Q: How does a small protein grip a surface where greasy side chains lie among charged ones, which are costly to strip of water? The target is a DUF4154 domain-containing protein from Roseateles, possibly one domain of it.

Its sequence: MRGSRAAVRGRAGWRWRAGCTILLGLLSGQPAMAQSASPEALKAEVVYRLLMFVTWPADRELAGRPLQLCTLGEGRMDSALQSLAGRPIRHLTVDVRPQARADQLAGCHLLYLPTPQPALRPVLADLPVLVVSDVAVMLEQGAMINLQIEDGRIVFDVDLDAARRVGLAISTKLLRLARYVRHQTTSP

The starting minibinder, of 68 residues: ERRRREEEFRILIEGLRRFGLLLFPNEDSDEDEEIDDEAILAAMSPQDRRDYLRFKALFRRLFGALAQ

Predicted complex (target, then binder):
Amino acid sequence: MRGSRAAVRGRAGWRWRAGCTILLGLLSGQPAMAQSASPEALKAEVVYRLLMFVTWPADRELAGRPLQLCTLGEGRMDSALQSLAGRPIRHLTVDVRPQARADQLAGCHLLYLPTPQPALRPVLADLPVLVVSDVAVMLEQGAMINLQIEDGRIVFDVDLDAARRVGLAISTKLLRLARYVRHQTTSP
Amino acid sequence: ERRRREEEFRILIEGLRRFGLLLFPNEDSDEDEEIDDEAILAAMSPQDRRDYLRFKALFRRLFGALAQ
Repeated sequence: MRGSRAAVRGRAGWRWRAGCTILLGLLSGQPAMAQSASPEALKAEVVYRLLMFVTWPADRELAGRPLQLCTLGEGRMDSALQSLAGRPIRHLTVDVRPQARADQLAGCHLLYLPTPQPALRPVLADLPVLVVSDVAVMLEQGAMINLQIEDGRIVFDVDLDAARRVGLAISTKLLRLARYVRHQTTSP
Repeated sequence: ERRRREEEFRILIEGLRRFGLLLFPNEDSDEDEEIDDEAILAAMSPQDRRDYLRFKALFRRLFGALAQ
């Protein structure tokens, strides 16, 4: 009886919790993986800079509302794009919505679309949402900007007609940096 | 080769964070303005100057109008 109590008290003691708490605090304060120079991190930084070259309709850039980046939850860039939350853009602040559903897309300014989503096409058809991908075929599958890293080079292609069709304006400064610009008409 | 590519990505990522506004200062303009690099460089520490020049050279090589 006496030995059993000593063992139970020693086992249930919080002496190790203080040490574990300190160690856990140090581990949680160590974002070493977030400092990795990955292709996804570079692409996310480029996406942030692309926002400066895109103009949404004026009713989409209202004071007190965020610039909303949306992801679907299964893409390679999802985690890297989350790192953009809280960054300034013009008079707005970037917010990131992970795991966006179809009924939430009307609130997005940008959608990261890593795979074909035929069910989203009718939803996006009339929304001024910039559709961005890092998968090459997606420029033919609904993306307006396709961003790739090829042999250490950063390349992106733009479907200018698709962007204009939903009311987005893309600066000529961005278009000069593009590898390829798709458009059927040269209208101003 | 992978190590070289990762170093270039690091330079670009850090450069976009630290110096991106110097290349894209405000709203879009119709052309790349040649900002007075001498004034910008003079305001930097020697380490920042070296980092900026390395970033700018790499950015121009991997992006944009000079590469066609």

A: In general, it must cover the nonpolar groups while leaving charges paired or wet. Every structure and binding outcome here is computed from a modelled interface, not measured. The starting binder has no reliably predicted placement, and each mutant is built on and compared with the incumbent, the best design so far.

Q: What does D28L do?

A: Computed binding goes up, making this the incumbent. The binder now has a defined placement, with Leu28 of its loop against the target's Phe53 and Arg90. Leucine probably suits the aromatic ring and arginine's hydrocarbon stem better than a charged aspartate does.

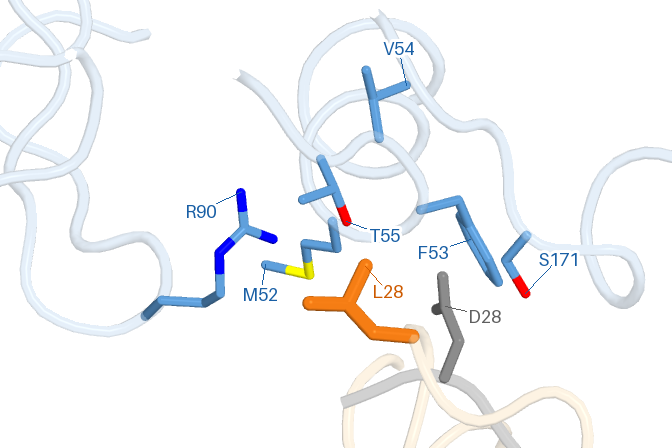
D28L, with the old side chain gray, the new one orange, and target residues including Phe53 and Arg90 blue. Only one of the repeated predictions is pictured each time, with dashes for its possible hydrogen bonds; some don't hold up in repeat predictions, and the text doesn't count them.

Q: And F24Y/D32Y?

A: It ranks far lower, with no dependable placement. In the incumbent's loop, Phe24 rests against target Phe53 and Leu177, and Asp32 forms a salt bridge with target Arg176. Burying a hydroxyl or swapping a charge for a bulky ring could each be responsible.

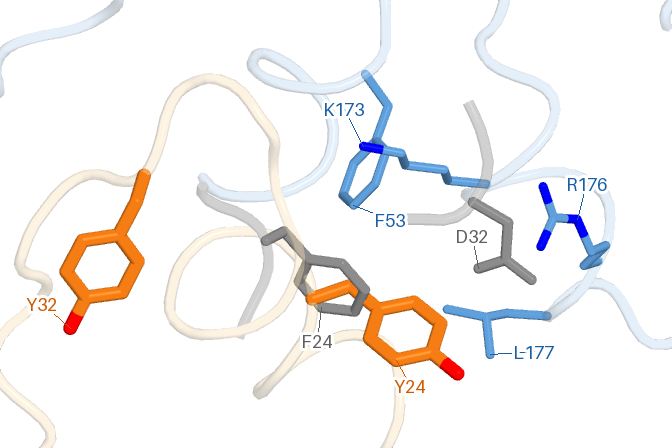
F24Y/D32Y with target Phe53, Lys173, Arg176 and Leu177.

Q: How does L28Y fare?

A: The calculation disfavors it. Leu28 meets target Phe53 and Arg90, whereas the tyrosine mutant cannot be placed with confidence. The larger, polar-tipped ring may fit poorly.

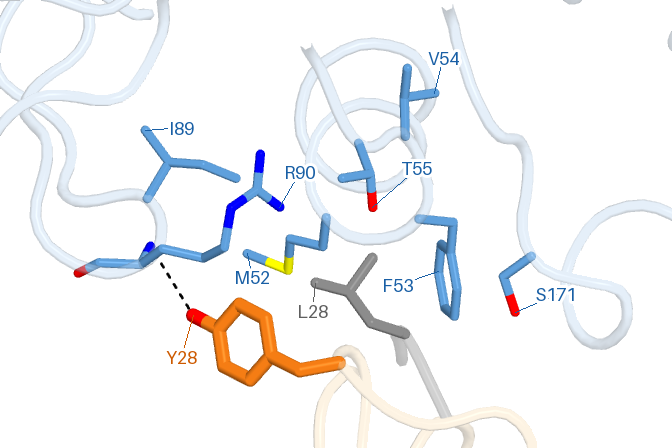
L28Y amid target residues including Met52, Phe53 and Arg90.

Q: What about L62Y?

A: The modelled interaction gets stronger, and the mutation is kept. Leu62, in the binder's third helix, touches target Arg153 and shares a backbone hydrogen bond with target Ile154. Tyrosine preserves that bond and spreads across target Gly152, Arg153 and Ile154, so broader coverage plausibly helps. Binder Phe9 also gains contact with target Ser38.

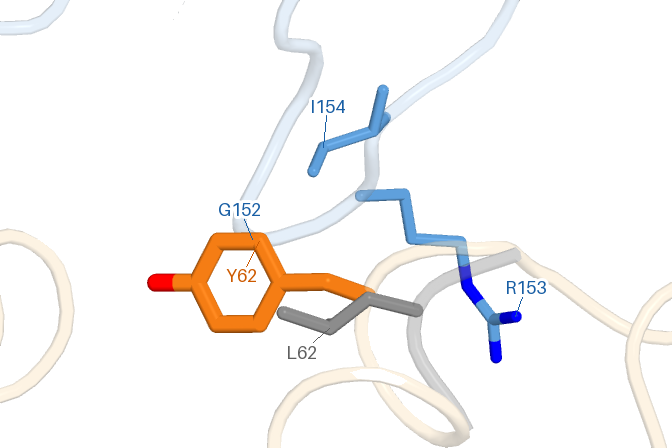
L62Y with target Gly152, Arg153 and Ile154.

Q: What happens with A65E?

A: Computed binding is about level, so the incumbent stays. Binder Ala65, in a loop, only grazes target Arg153, and glutamate finds no lasting partner. Binder Phe24 picks up target Leu177 without evident benefit.

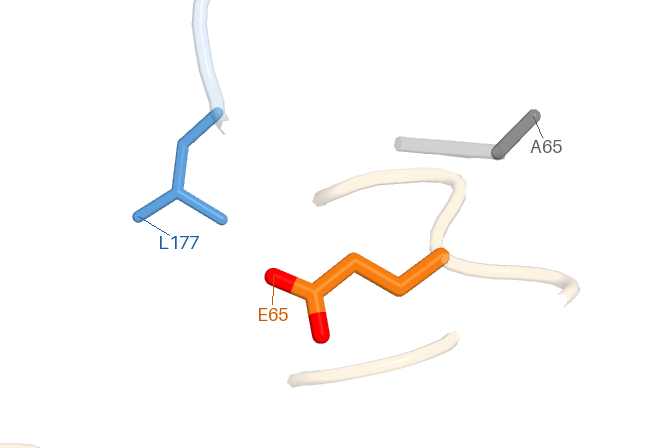
A65E with target Leu177, the old binder overlaid on the new pose.

Q: And A65Q?

A: It ranks about the same and is not kept. Glutamine also loses the brush with target Arg153 and makes no stable contact, suggesting that this position contributes little.

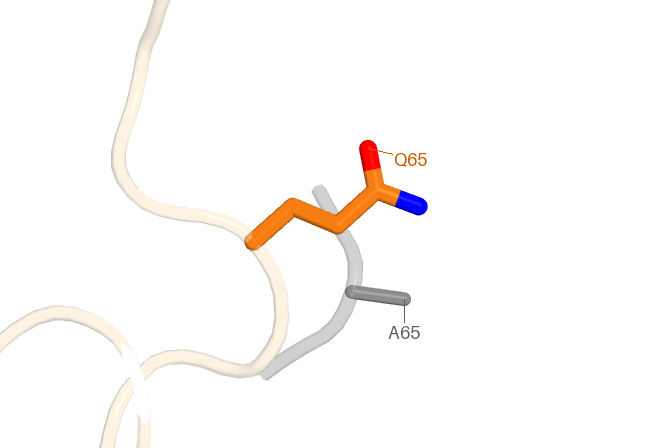
A65Q, the old binder overlaid on the new pose, with no target residue near enough to draw.

Q: What does L66S do?

A: The modelled interaction is essentially unchanged, and leucine stays. Binder Leu66, in a loop, lies against target Leu177 and Arg179, while serine merely skims Leu177. Binder Phe24 gains contact with that same leucine, which may compensate, or position 66 may matter little.

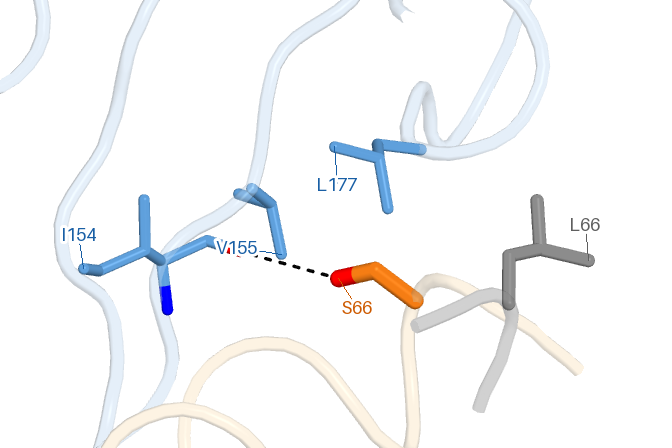
L66S with target Ile154, Val155 and Leu177, the old binder overlaid on the new pose.

Q: How about D32Q?

A: Computed binding holds roughly steady, and the incumbent remains. The salt bridge to target Arg176 dwindles to a light touch, and binder Leu16 and Leu21 lose target Glu45 and Met52, respectively. The bridge seems dispensable, perhaps because water competes for both charges.

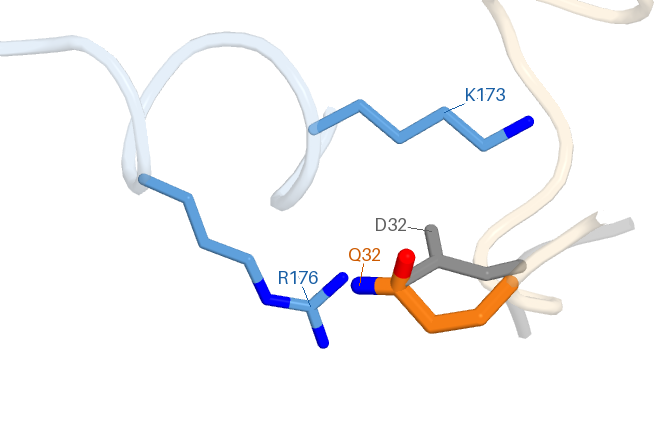
D32Q with target Lys173 and Arg176.

Q: What comes of Y62F?

A: It is predicted to diminish binding. Phenylalanine keeps the contacts with target Gly152, Arg153 and Ile154, including the backbone bond. Elsewhere, binder Phe63 loses target Phe156 while binder Phe24 gains target Leu177. The hydroxyl appears useful, though no contact shows why.

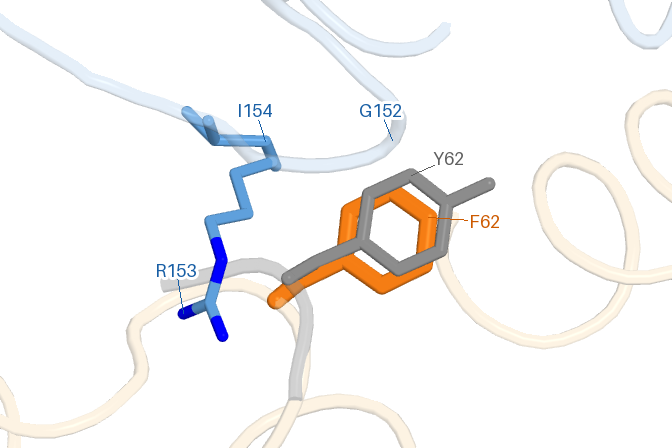
Y62F with target Gly152, Arg153 and Ile154.

Q: And E27P?

A: This mutant ranks higher and becomes the incumbent. Glu27, in the binder's loop, only brushes target Phe53, Ser171 and Lys173. Proline nestles against target Met52 and Phe53, its backbone hydrogen-bonds to target Ser171, and binder Phe24 gains target Leu177. Proline's ring probably supplies nonpolar surface while steadying the loop.

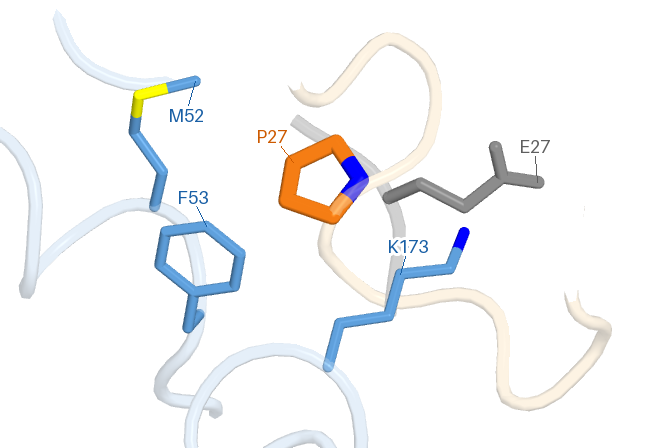
E27P with target Met52, Phe53 and Lys173.

Q: What does L28F do?

A: Computed binding goes down. Phenylalanine retains target Arg90 but loses Phe53. Binder Pro27 loses its hydrogen bond, and binder Phe24 trades target Leu177 for Arg49. Binder Leu21 and Pro25 do gain target Arg49 and Lys173, respectively, but with both aromatics disfavored at position 28, leucine's shape seems the better fit.

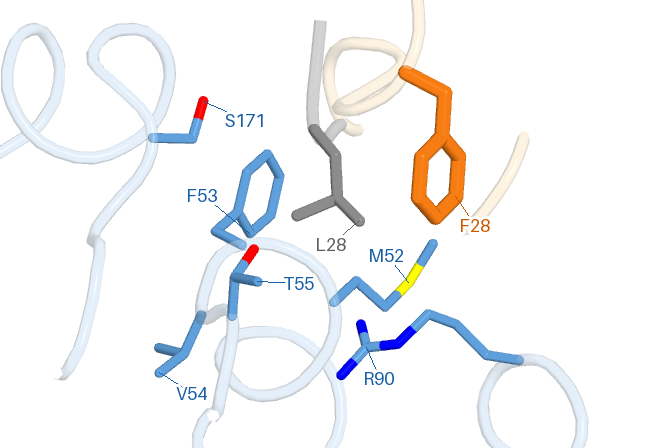
L28F amid target residues including Phe53, Arg90 and Ser171.

Q: What about Y62F with Pro27 in place?

A: Again the modelled interaction gets weaker. The backbone bond survives, but the ring no longer leans on target Ile154, and binder Phe9 loses target Ile149. Different contacts suffer in the two backgrounds, so tyrosine may subtly influence how the binder sits.

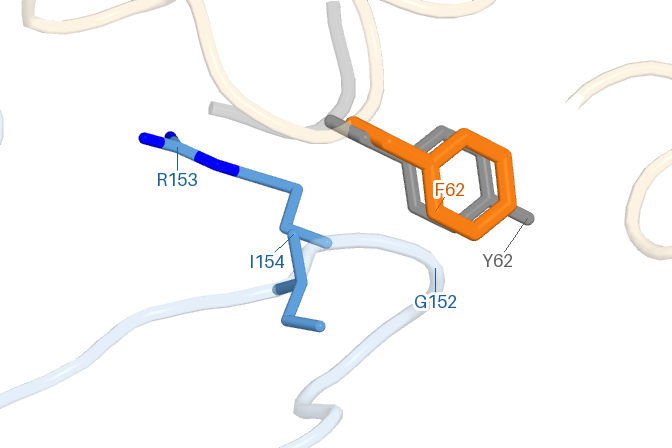
Y62F beside target Gly152, Arg153 and Ile154.

Q: How does F9E/L16V fare?

A: It is heavily disfavored by the calculation, and its placement becomes uncertain. In the incumbent's first helix, Phe9 covers target Ala37, Ser38, Pro39, Leu42 and Ile149, while Leu16 touches target Glu45 and hydrogen-bonds through its backbone to target Arg49. A charge on that mostly nonpolar patch is probably costly, but valine is shorter and less suited to helices, so neither mutation can be singled out.

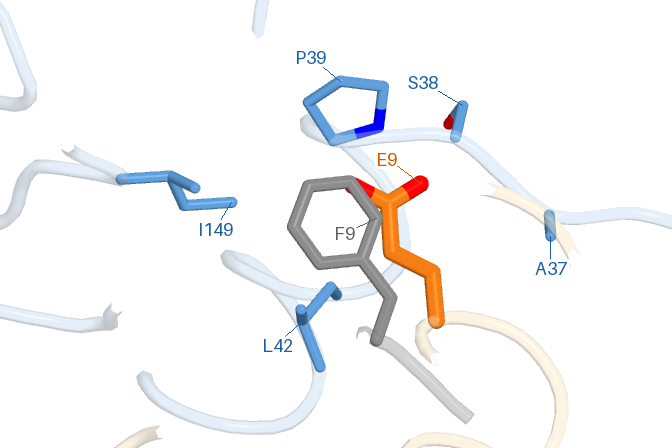
F9E with target Ala37, Ser38, Pro39, Leu42 and Ile149.

Q: And E31D/D37E?

A: It ranks lower. Binder loop position 31 loses its backbone hydrogen bond to target Lys173, while position 37, in the second helix, has no persistent contact either way. Binder Phe24, Pro27 and Leu28 lose target Leu177, Ser171 and Phe53, respectively, although binder Ile13, Phe24 and Pro25 find new contacts. The pair apparently shifts the loop despite preserving charge.

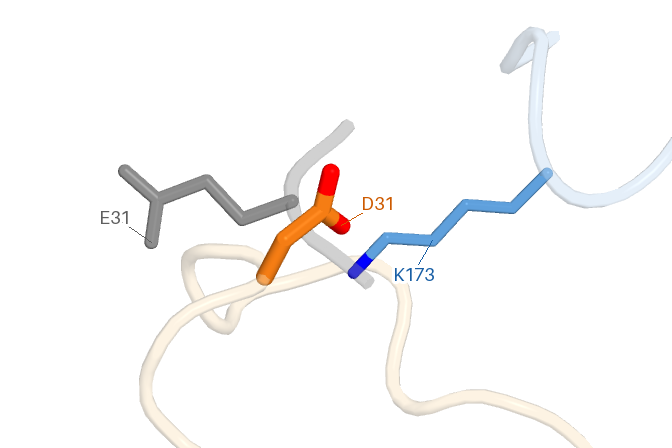
E31D with target Lys173, the old binder overlaid on the new pose.

Q: What happens with L12H?

A: Computed binding goes down sharply. Leu12, in the binder's first helix, sits against target Leu42. Histidine keeps that contact and reaches target Ile154, but binder Tyr62 loses its backbone bond to that residue. The polar ring may intrude there, outweighing a new hydrogen bond from binder Asp30 to target Thr172.

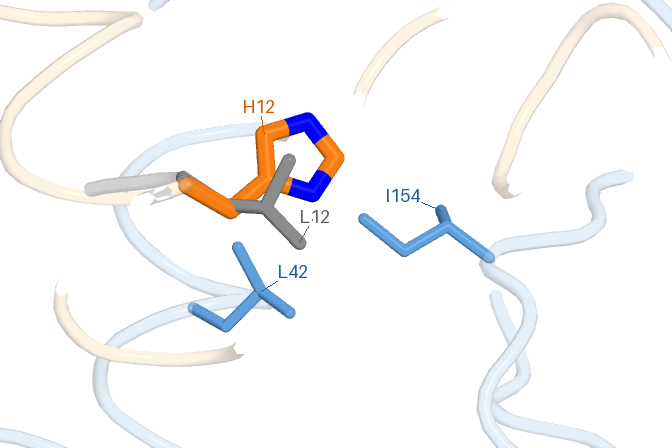
L12H with target Leu42 and Ile154.

Q: What about L21G/L66K?

A: The pair is predicted to boost binding and is carried forward. In the binder's first helix, Leu21 contacts target Met52, whereas glycine just grazes target Arg49. Lys66 gives up leucine's faint touch on target Leu177. Binder Ile13 gains target Glu45, perhaps as the helix resettles, but the contacts do not clearly explain the gain, and neither mutation is isolated.

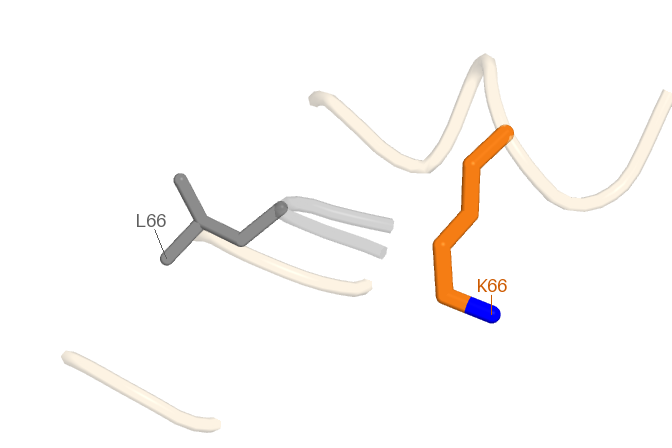
L66K, the old binder overlaid on the new pose, with no target residue near enough to draw.

Q: Which design ranks highest overall?

A: The one carrying L21G/E27P/D28L/L62Y/L66K, which ranks far above the start and has a confidently predicted interface.

Its sequence: ERRRREEEFRILIEGLRRFGGLLFPNPLSDEDEEIDDEAILAAMSPQDRRDYLRFKALFRRYFGAKAQ

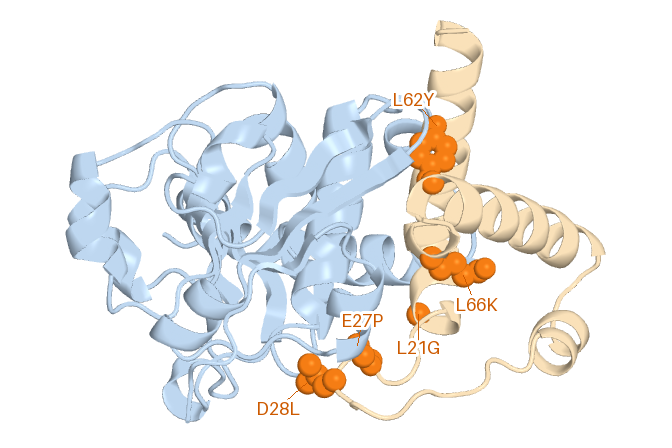
The whole final complex, target pale blue and binder pale orange, with side chains that differ from the start as orange spheres.

Q: What does this target want from a binder?

A: The predictions favor three contact regions. The binder's first helix offers nonpolar Phe9, Leu12, Ile13 and Leu16 to the surface around target Leu42 and Glu45, with binder Arg17 pairing with that glutamate.

In the binder's loop, Phe24, a rigid Pro27 and an aliphatic Leu28 gather around target Phe53, supported by backbone hydrogen bonds to target Ser171 and Lys173. Binder Asp32 and Glu33 pair with target Arg176 and Lys173, though glutamine serves about as well at 32.

In the third helix, tyrosine at 62 is favored over leucine or phenylalanine, joining binder Phe63 against target Ile154. Binder positions 65 and 66 appear tolerant.

The calculations argue against aspartate or aromatics at binder position 28, histidine at 12, and the combinations F9E/L16V, F24Y/D32Y and E31D/D37E.